Engineer: A methionine sits on a helix of our target, a DUF5678 domain-containing protein from Chloroflexota, and a nanobody is modelled against it.

The target sequence is MSIQVVLDVPDEIYEQVEKLAVTTERDIADVLLETIARTFSPFPVDPNRSVMNQNVETYRELHAELVMTHLGQFVAICDGRLIDHDPDPVSLLQRVRTQYPEKVVLRRKVESVPEHQLQIRHPRIEAWK

The starting nanobody is QVQLQESGGGTVQPGGSLKLSCSAAPELTNSRYSLGWFRQAPGQEREFVAGINWGSGDTYYADSVKGRFTISRDNAMNAVYLQMNSVKAEDTAVYYCAALRITRDYTPGKRNFYWGQGTQVTVSS

What surrounds that methionine?

Analyst: Target Met68 and its neighbours meet binder Phe38, Phe48, Leu100 and Phe113, while binder Tyr106 and Pro108 lie around target Leu62. Numbering is sequential along each chain, not an antibody scheme. All structures and effects here are predictions from a model, untested by experiment.

Engineer: What does asparagine in place of Pro108 do? That CDR3 proline rests against target Thr58, Glu61 and Leu62.

Analyst: It is expected to make little difference, so the start remains the incumbent, our best design so far. Asparagine hydrogen-bonds to Thr58 and Glu61 and pairs backbones with target Gly80, but leaves Leu62. The polar gains may just offset the lost packing.

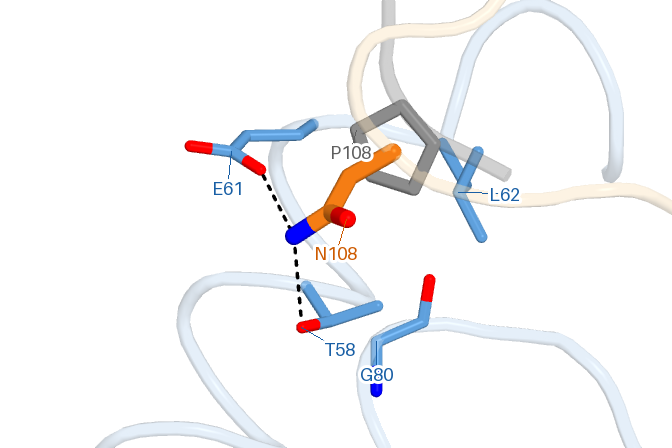
Asparagine in place of Pro108, with the old side chain gray, the new orange, and target Thr58, Glu61, Leu62 and Gly80 blue. Each close-up shows one of several predicted models, with close polar atoms joined by dashes; the text counts only contacts that most of the models share.

Engineer: And isoleucine in place of Thr107 with histidine in place of Asn112, both in CDR3? The threonine grazes target Leu62, Gly80 and Arg81, the asparagine Glu65.

Analyst: The calculation disfavors the pair. Isoleucine finds no steady partner, histidine only brushes Glu65, and binder Tyr106 loses its backbone hydrogen bond to target Leu82. That loss may matter, but neither substitution can be singled out.

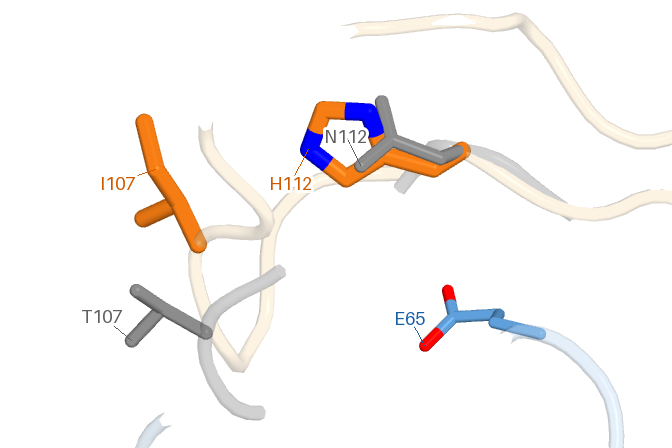
Isoleucine in place of Thr107 and histidine in place of Asn112, with target Glu65.

Engineer: Binder Leu100, in CDR3, lies against target Glu65, Met68 and Thr69. What about lysine in place of Leu100, plus valine in place of Thr107?

Analyst: That is expected to hurt badly, and no reliable complex emerges. Burying a charge beside Met68 could be responsible, though the valine may contribute.

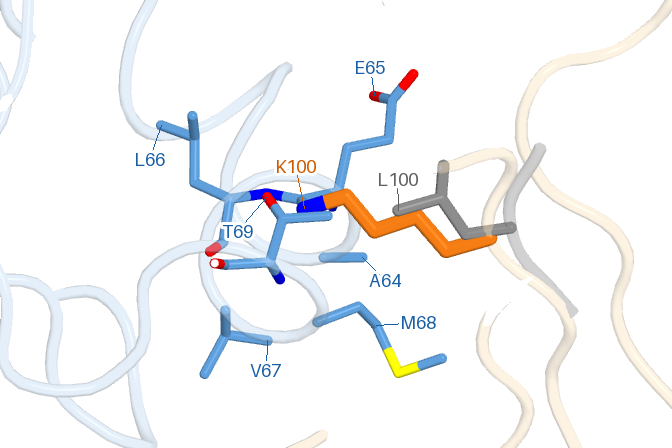
Lysine in place of Leu100, overlaid on the earlier pose beside target Ala64 through Thr69.

Engineer: Take leucine in place of Tyr106. This CDR3 tyrosine touches target Leu62, Glu65 and Leu82.

Analyst: The design comes out about level, and tyrosine stays. Leucine keeps those contacts and the backbone bond to Leu82, adding target Leu66, so the aromatic ring seems dispensable.

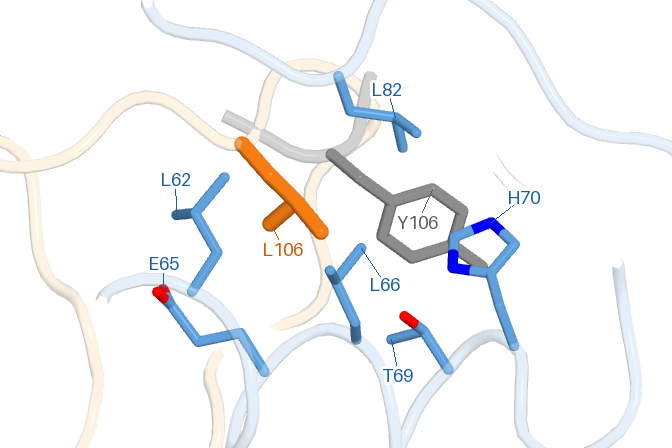
Leucine in place of Tyr106, with target Leu62, Glu65, Leu66 and Leu82.

Engineer: What of aspartate in place of Thr107, at the fringe near target Arg81?

Analyst: It is strongly disfavored by the calculation, with no dependable placement on the target. Despite that arginine, an acid may be repelled by target Glu61 and Glu65.

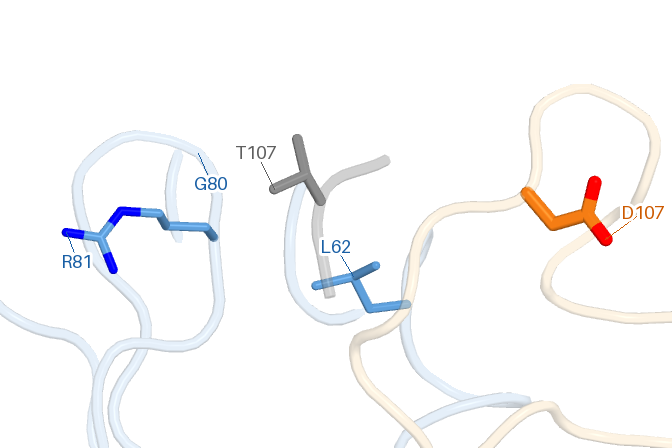
Aspartate in place of Thr107, overlaid beside target Leu62, Gly80 and Arg81.

Engineer: And glutamate in place of Leu100, against target Glu65 and Met68?

Analyst: That is expected to hurt greatly. The binding geometry becomes uncertain, plausibly because a hydrophobic contact gives way to an acid facing another acid.

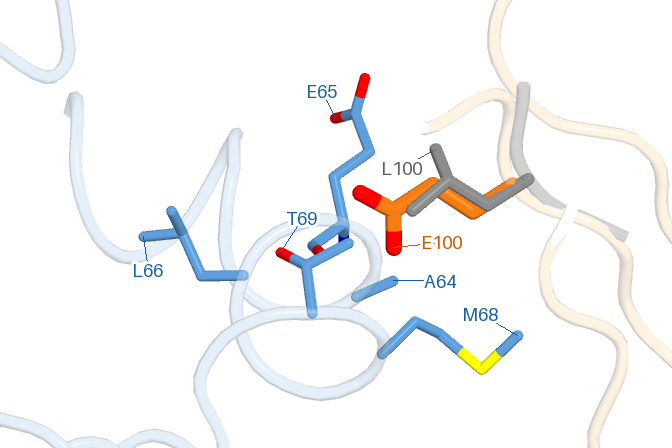
Glutamate in place of Leu100, overlaid beside target Glu65, Met68 and Thr69.

Engineer: How does glutamate in place of Thr107 fare, where threonine skims target Gly80 and Arg81?

Analyst: The calculation heavily disfavors it and finds no trustworthy pose. Both acids behave alike, which suggests that charge matters more than reach.

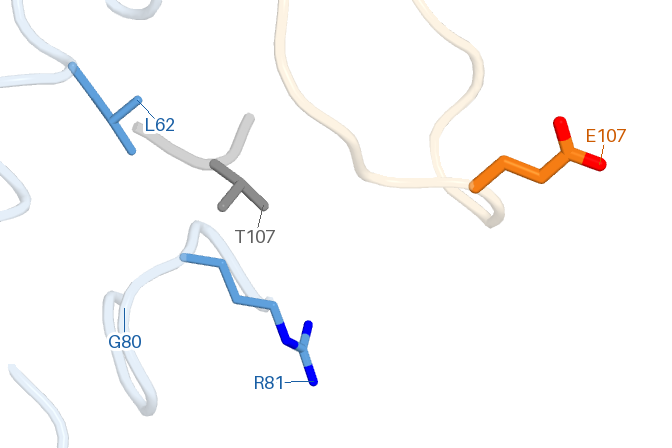
Glutamate in place of Thr107, overlaid beside target Leu62, Gly80 and Arg81.

Engineer: Consider isoleucine in place of Leu100, on target Met68 and Thr69.

Analyst: It is expected to hurt severely, leaving no convincing complex. Size and hydrophobicity hardly change, so branching next to the backbone may spoil the fit or the loop's shape.

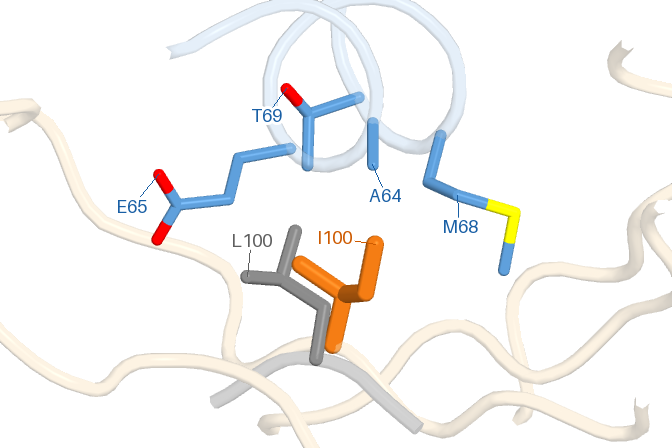
Isoleucine in place of Leu100, with target Ala64, Glu65, Met68 and Thr69.

Engineer: And phenylalanine in place of Leu100, facing that same patch?

Analyst: This design is sharply disfavored and cannot be placed with confidence. The rigid ring is perhaps too bulky for the space leucine fills.

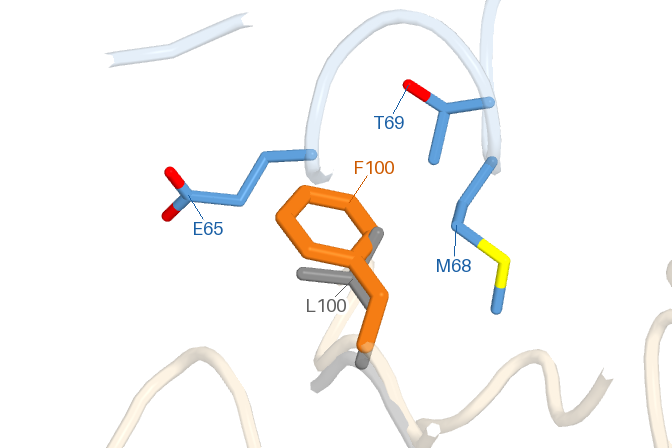
Phenylalanine in place of Leu100, overlaid beside target Glu65, Met68 and Thr69.

Engineer: What about tyrosine in place of Pro108, the proline on target Thr58, Glu61 and Leu62?

Analyst: It is expected to help, and this design becomes the incumbent. Tyrosine keeps Glu61 and forms a backbone hydrogen bond with target Gly80. Binder Tyr60 now touches target Met68 and hydrogen-bonds to its backbone, while binder Tyr106 trades Leu62 for Thr69. Asparagine makes the Gly80 bond without benefit, so these wider adjustments may be the reason.

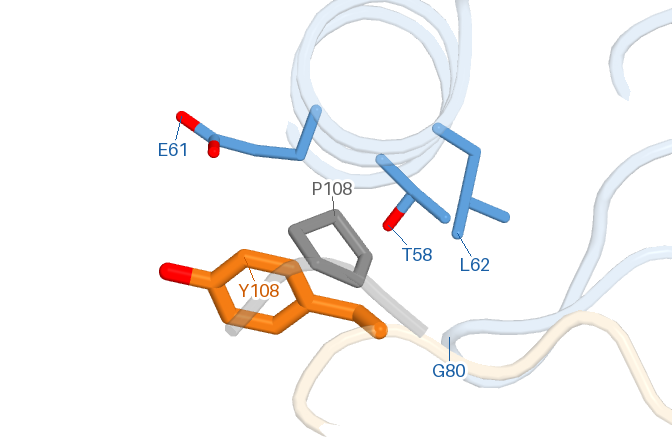
Tyrosine in place of Pro108, with target Thr58, Glu61, Leu62 and Gly80.

Engineer: Now take glutamate in place of Gly36 with valine in place of Leu100. The CDR1 glycine scarcely reaches target Met68; the leucine meets Glu65 and Met68.

Analyst: Together they are strongly disfavored by the calculation, yielding no credible arrangement. Charge near the methionine or valine's shorter, branched shape could each be at fault.

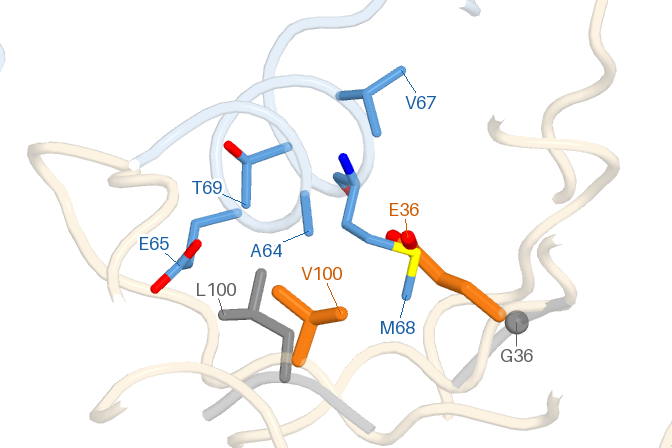
Glutamate in place of Gly36 and valine in place of Leu100, overlaid beside target Ala64, Glu65 and Met68.

Engineer: And leucine in place of Tyr60, the CDR2 residue bonded to target Met68?

Analyst: The calculation favors it, so it joins Tyr108 in the incumbent. Leucine settles against target Leu71, a hydrophobic match that may explain the gain. Other changes are mixed: binder Tyr108 gains target Glu65, and binder Tyr106 gains target His85 but loses Glu65, Thr69 and the Leu82 backbone bond. Binder Glu45 also nears the like-charged target Glu115.

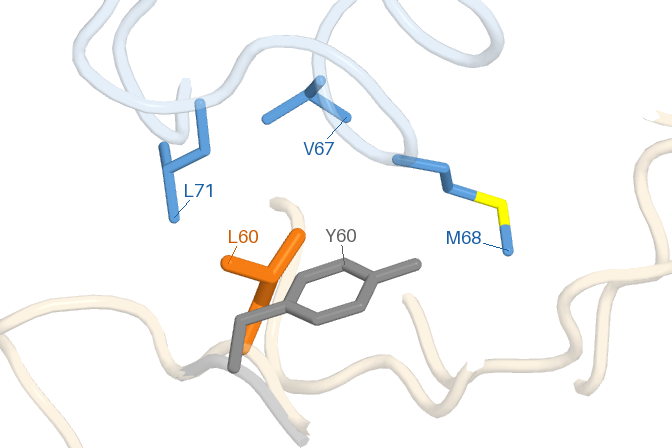
Leucine in place of Tyr60, with target Val67, Met68 and Leu71.

Engineer: What does valine in place of Gly36 do, given glycine's faint contact with target Met68?

Analyst: It is predicted to be neutral and is not kept. Valine reaches Met68, but the pose shifts: binder Phe38 leaves target Val67 and Met68, and binder Phe48 leaves Leu71. New packing apparently just displaces old.

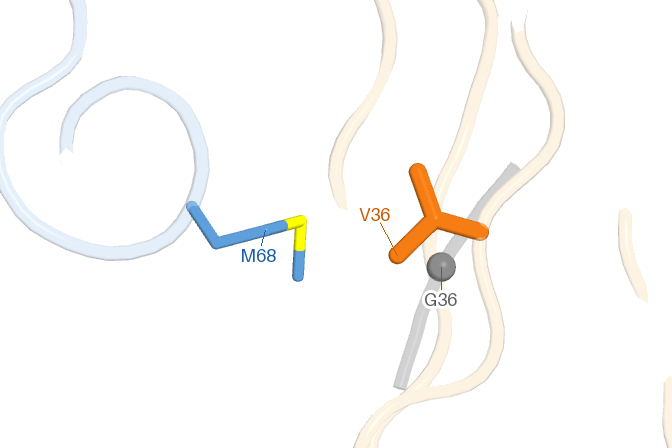
Valine in place of Gly36, with target Met68.

Engineer: Binder Ala98, in CDR3, also grazes Met68. What about tryptophan in place of Ala98?

Analyst: It is expected to hurt a great deal, and no reliable pose remains. There is probably no room for so large a ring.

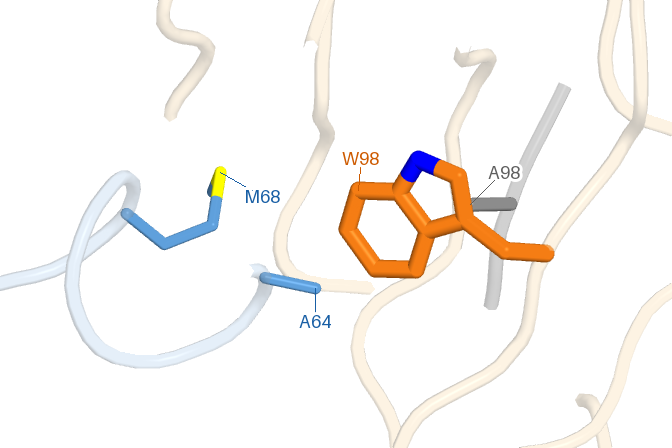
Tryptophan in place of Ala98, with target Ala64 and Met68.

Engineer: And arginine in place of Leu100, which still contacts target Glu65 and Met68?

Analyst: The calculation disfavors it, although a complex is still modelled. Arginine forms a salt bridge with Glu65 but gives up Met68, suggesting that the charge pair cannot replace leucine's fit.

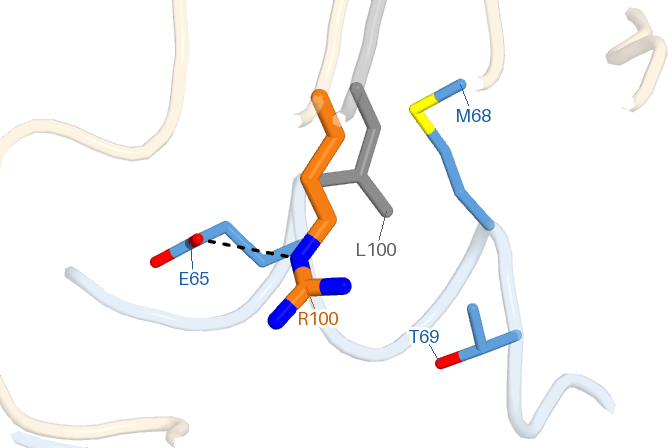
Arginine in place of Leu100, with target Glu65, Met68 and Thr69.

Engineer: How about serine in place of Thr107, which has no lasting target contact in the incumbent?

Analyst: No real change is expected, and threonine stays. Serine finds no partner either, though binder Glu45 is no longer close to target Glu115. A small, neutral, polar residue seems tolerated.

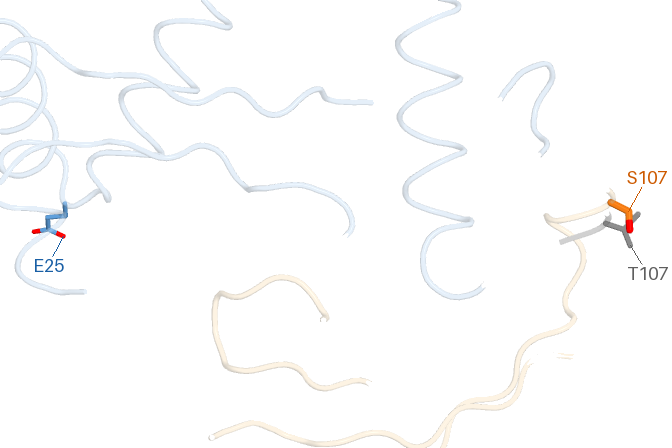
Serine in place of Thr107, with target Glu25.

Engineer: What of proline in place of Tyr108 with leucine in place of Phe113? The tyrosine now touches target Glu65, Leu66 and Leu82 and hydrogen-bonds to Thr69 and His70. The CDR3 phenylalanine covers target Ala64, Glu65 and Met68.

Analyst: The pair is favored by the calculation and carried forward. Proline regains target Thr58, Glu61 and Leu62, leucine keeps Ala64 and Glu65, and binder Tyr106 exchanges His85 for Leu62, Glu65 and Leu66. The loop may sit better along the helix, but neither substitution can take the credit alone.

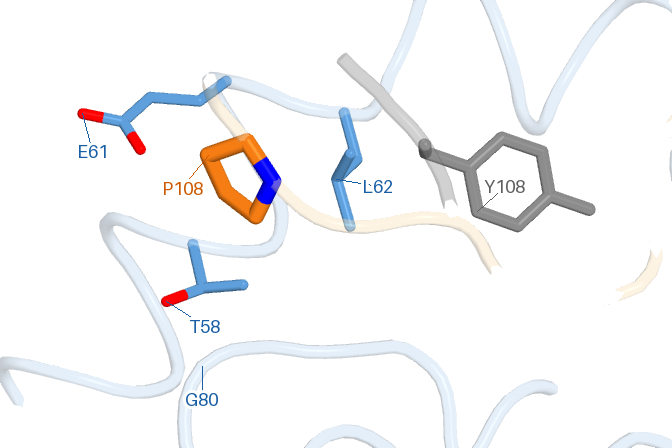
Proline in place of Tyr108, with target Thr58, Glu61, Leu62 and Gly80.

Engineer: Which design is best overall?

Analyst: That one, which the calculation favors by a wide margin over the start, with a confidently predicted interface. It differs only by leucine in place of Tyr60 and leucine in place of Phe113.

Its sequence is QVQLQESGGGTVQPGGSLKLSCSAAPELTNSRYSLGWFRQAPGQEREFVAGINWGSGDTLYADSVKGRFTISRDNAMNAVYLQMNSVKAEDTAVYYCAALRITRDYTPGKRNLYWGQGTQVTVSS

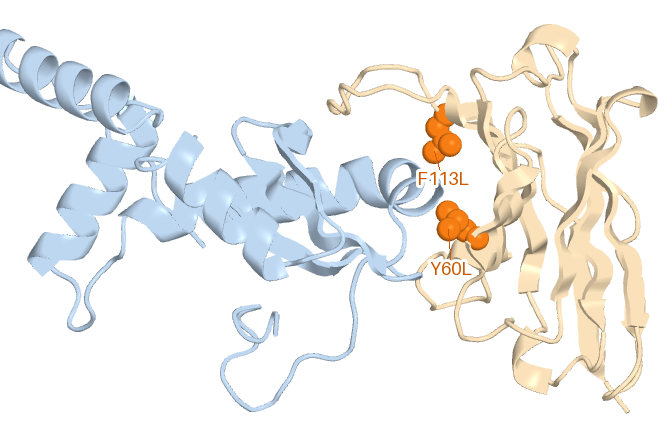
The final complex, with the target pale blue, the binder pale orange and side chains that differ from the start as orange spheres.

Engineer: So what does this target want from a binder?

Analyst: The predictions favor closely fitted hydrophobic cover for target Ala64, Val67, Met68 and Leu71. Binder framework residues Phe38, Phe48 and Trp115 supply it together with Leu60, Leu100 and Leu113, and Phe48 also pairs backbones with target Ser112. Leu100 looks the most demanding, since every design replacing it is disfavored.

Further along, binder position 106 takes tyrosine or leucine against target Leu62 and Leu82, while 108 suits proline or tyrosine, depending on its companions. Polar links in the final model join binder Glu45 to target Arg60 and binder Asn112 to target Glu65, though no design isolates their value.

The predictions argue against acids at binder position 107, great bulk at 98, and charge or altered shape at 100. They also give little reward for a new contact that displaces existing packing.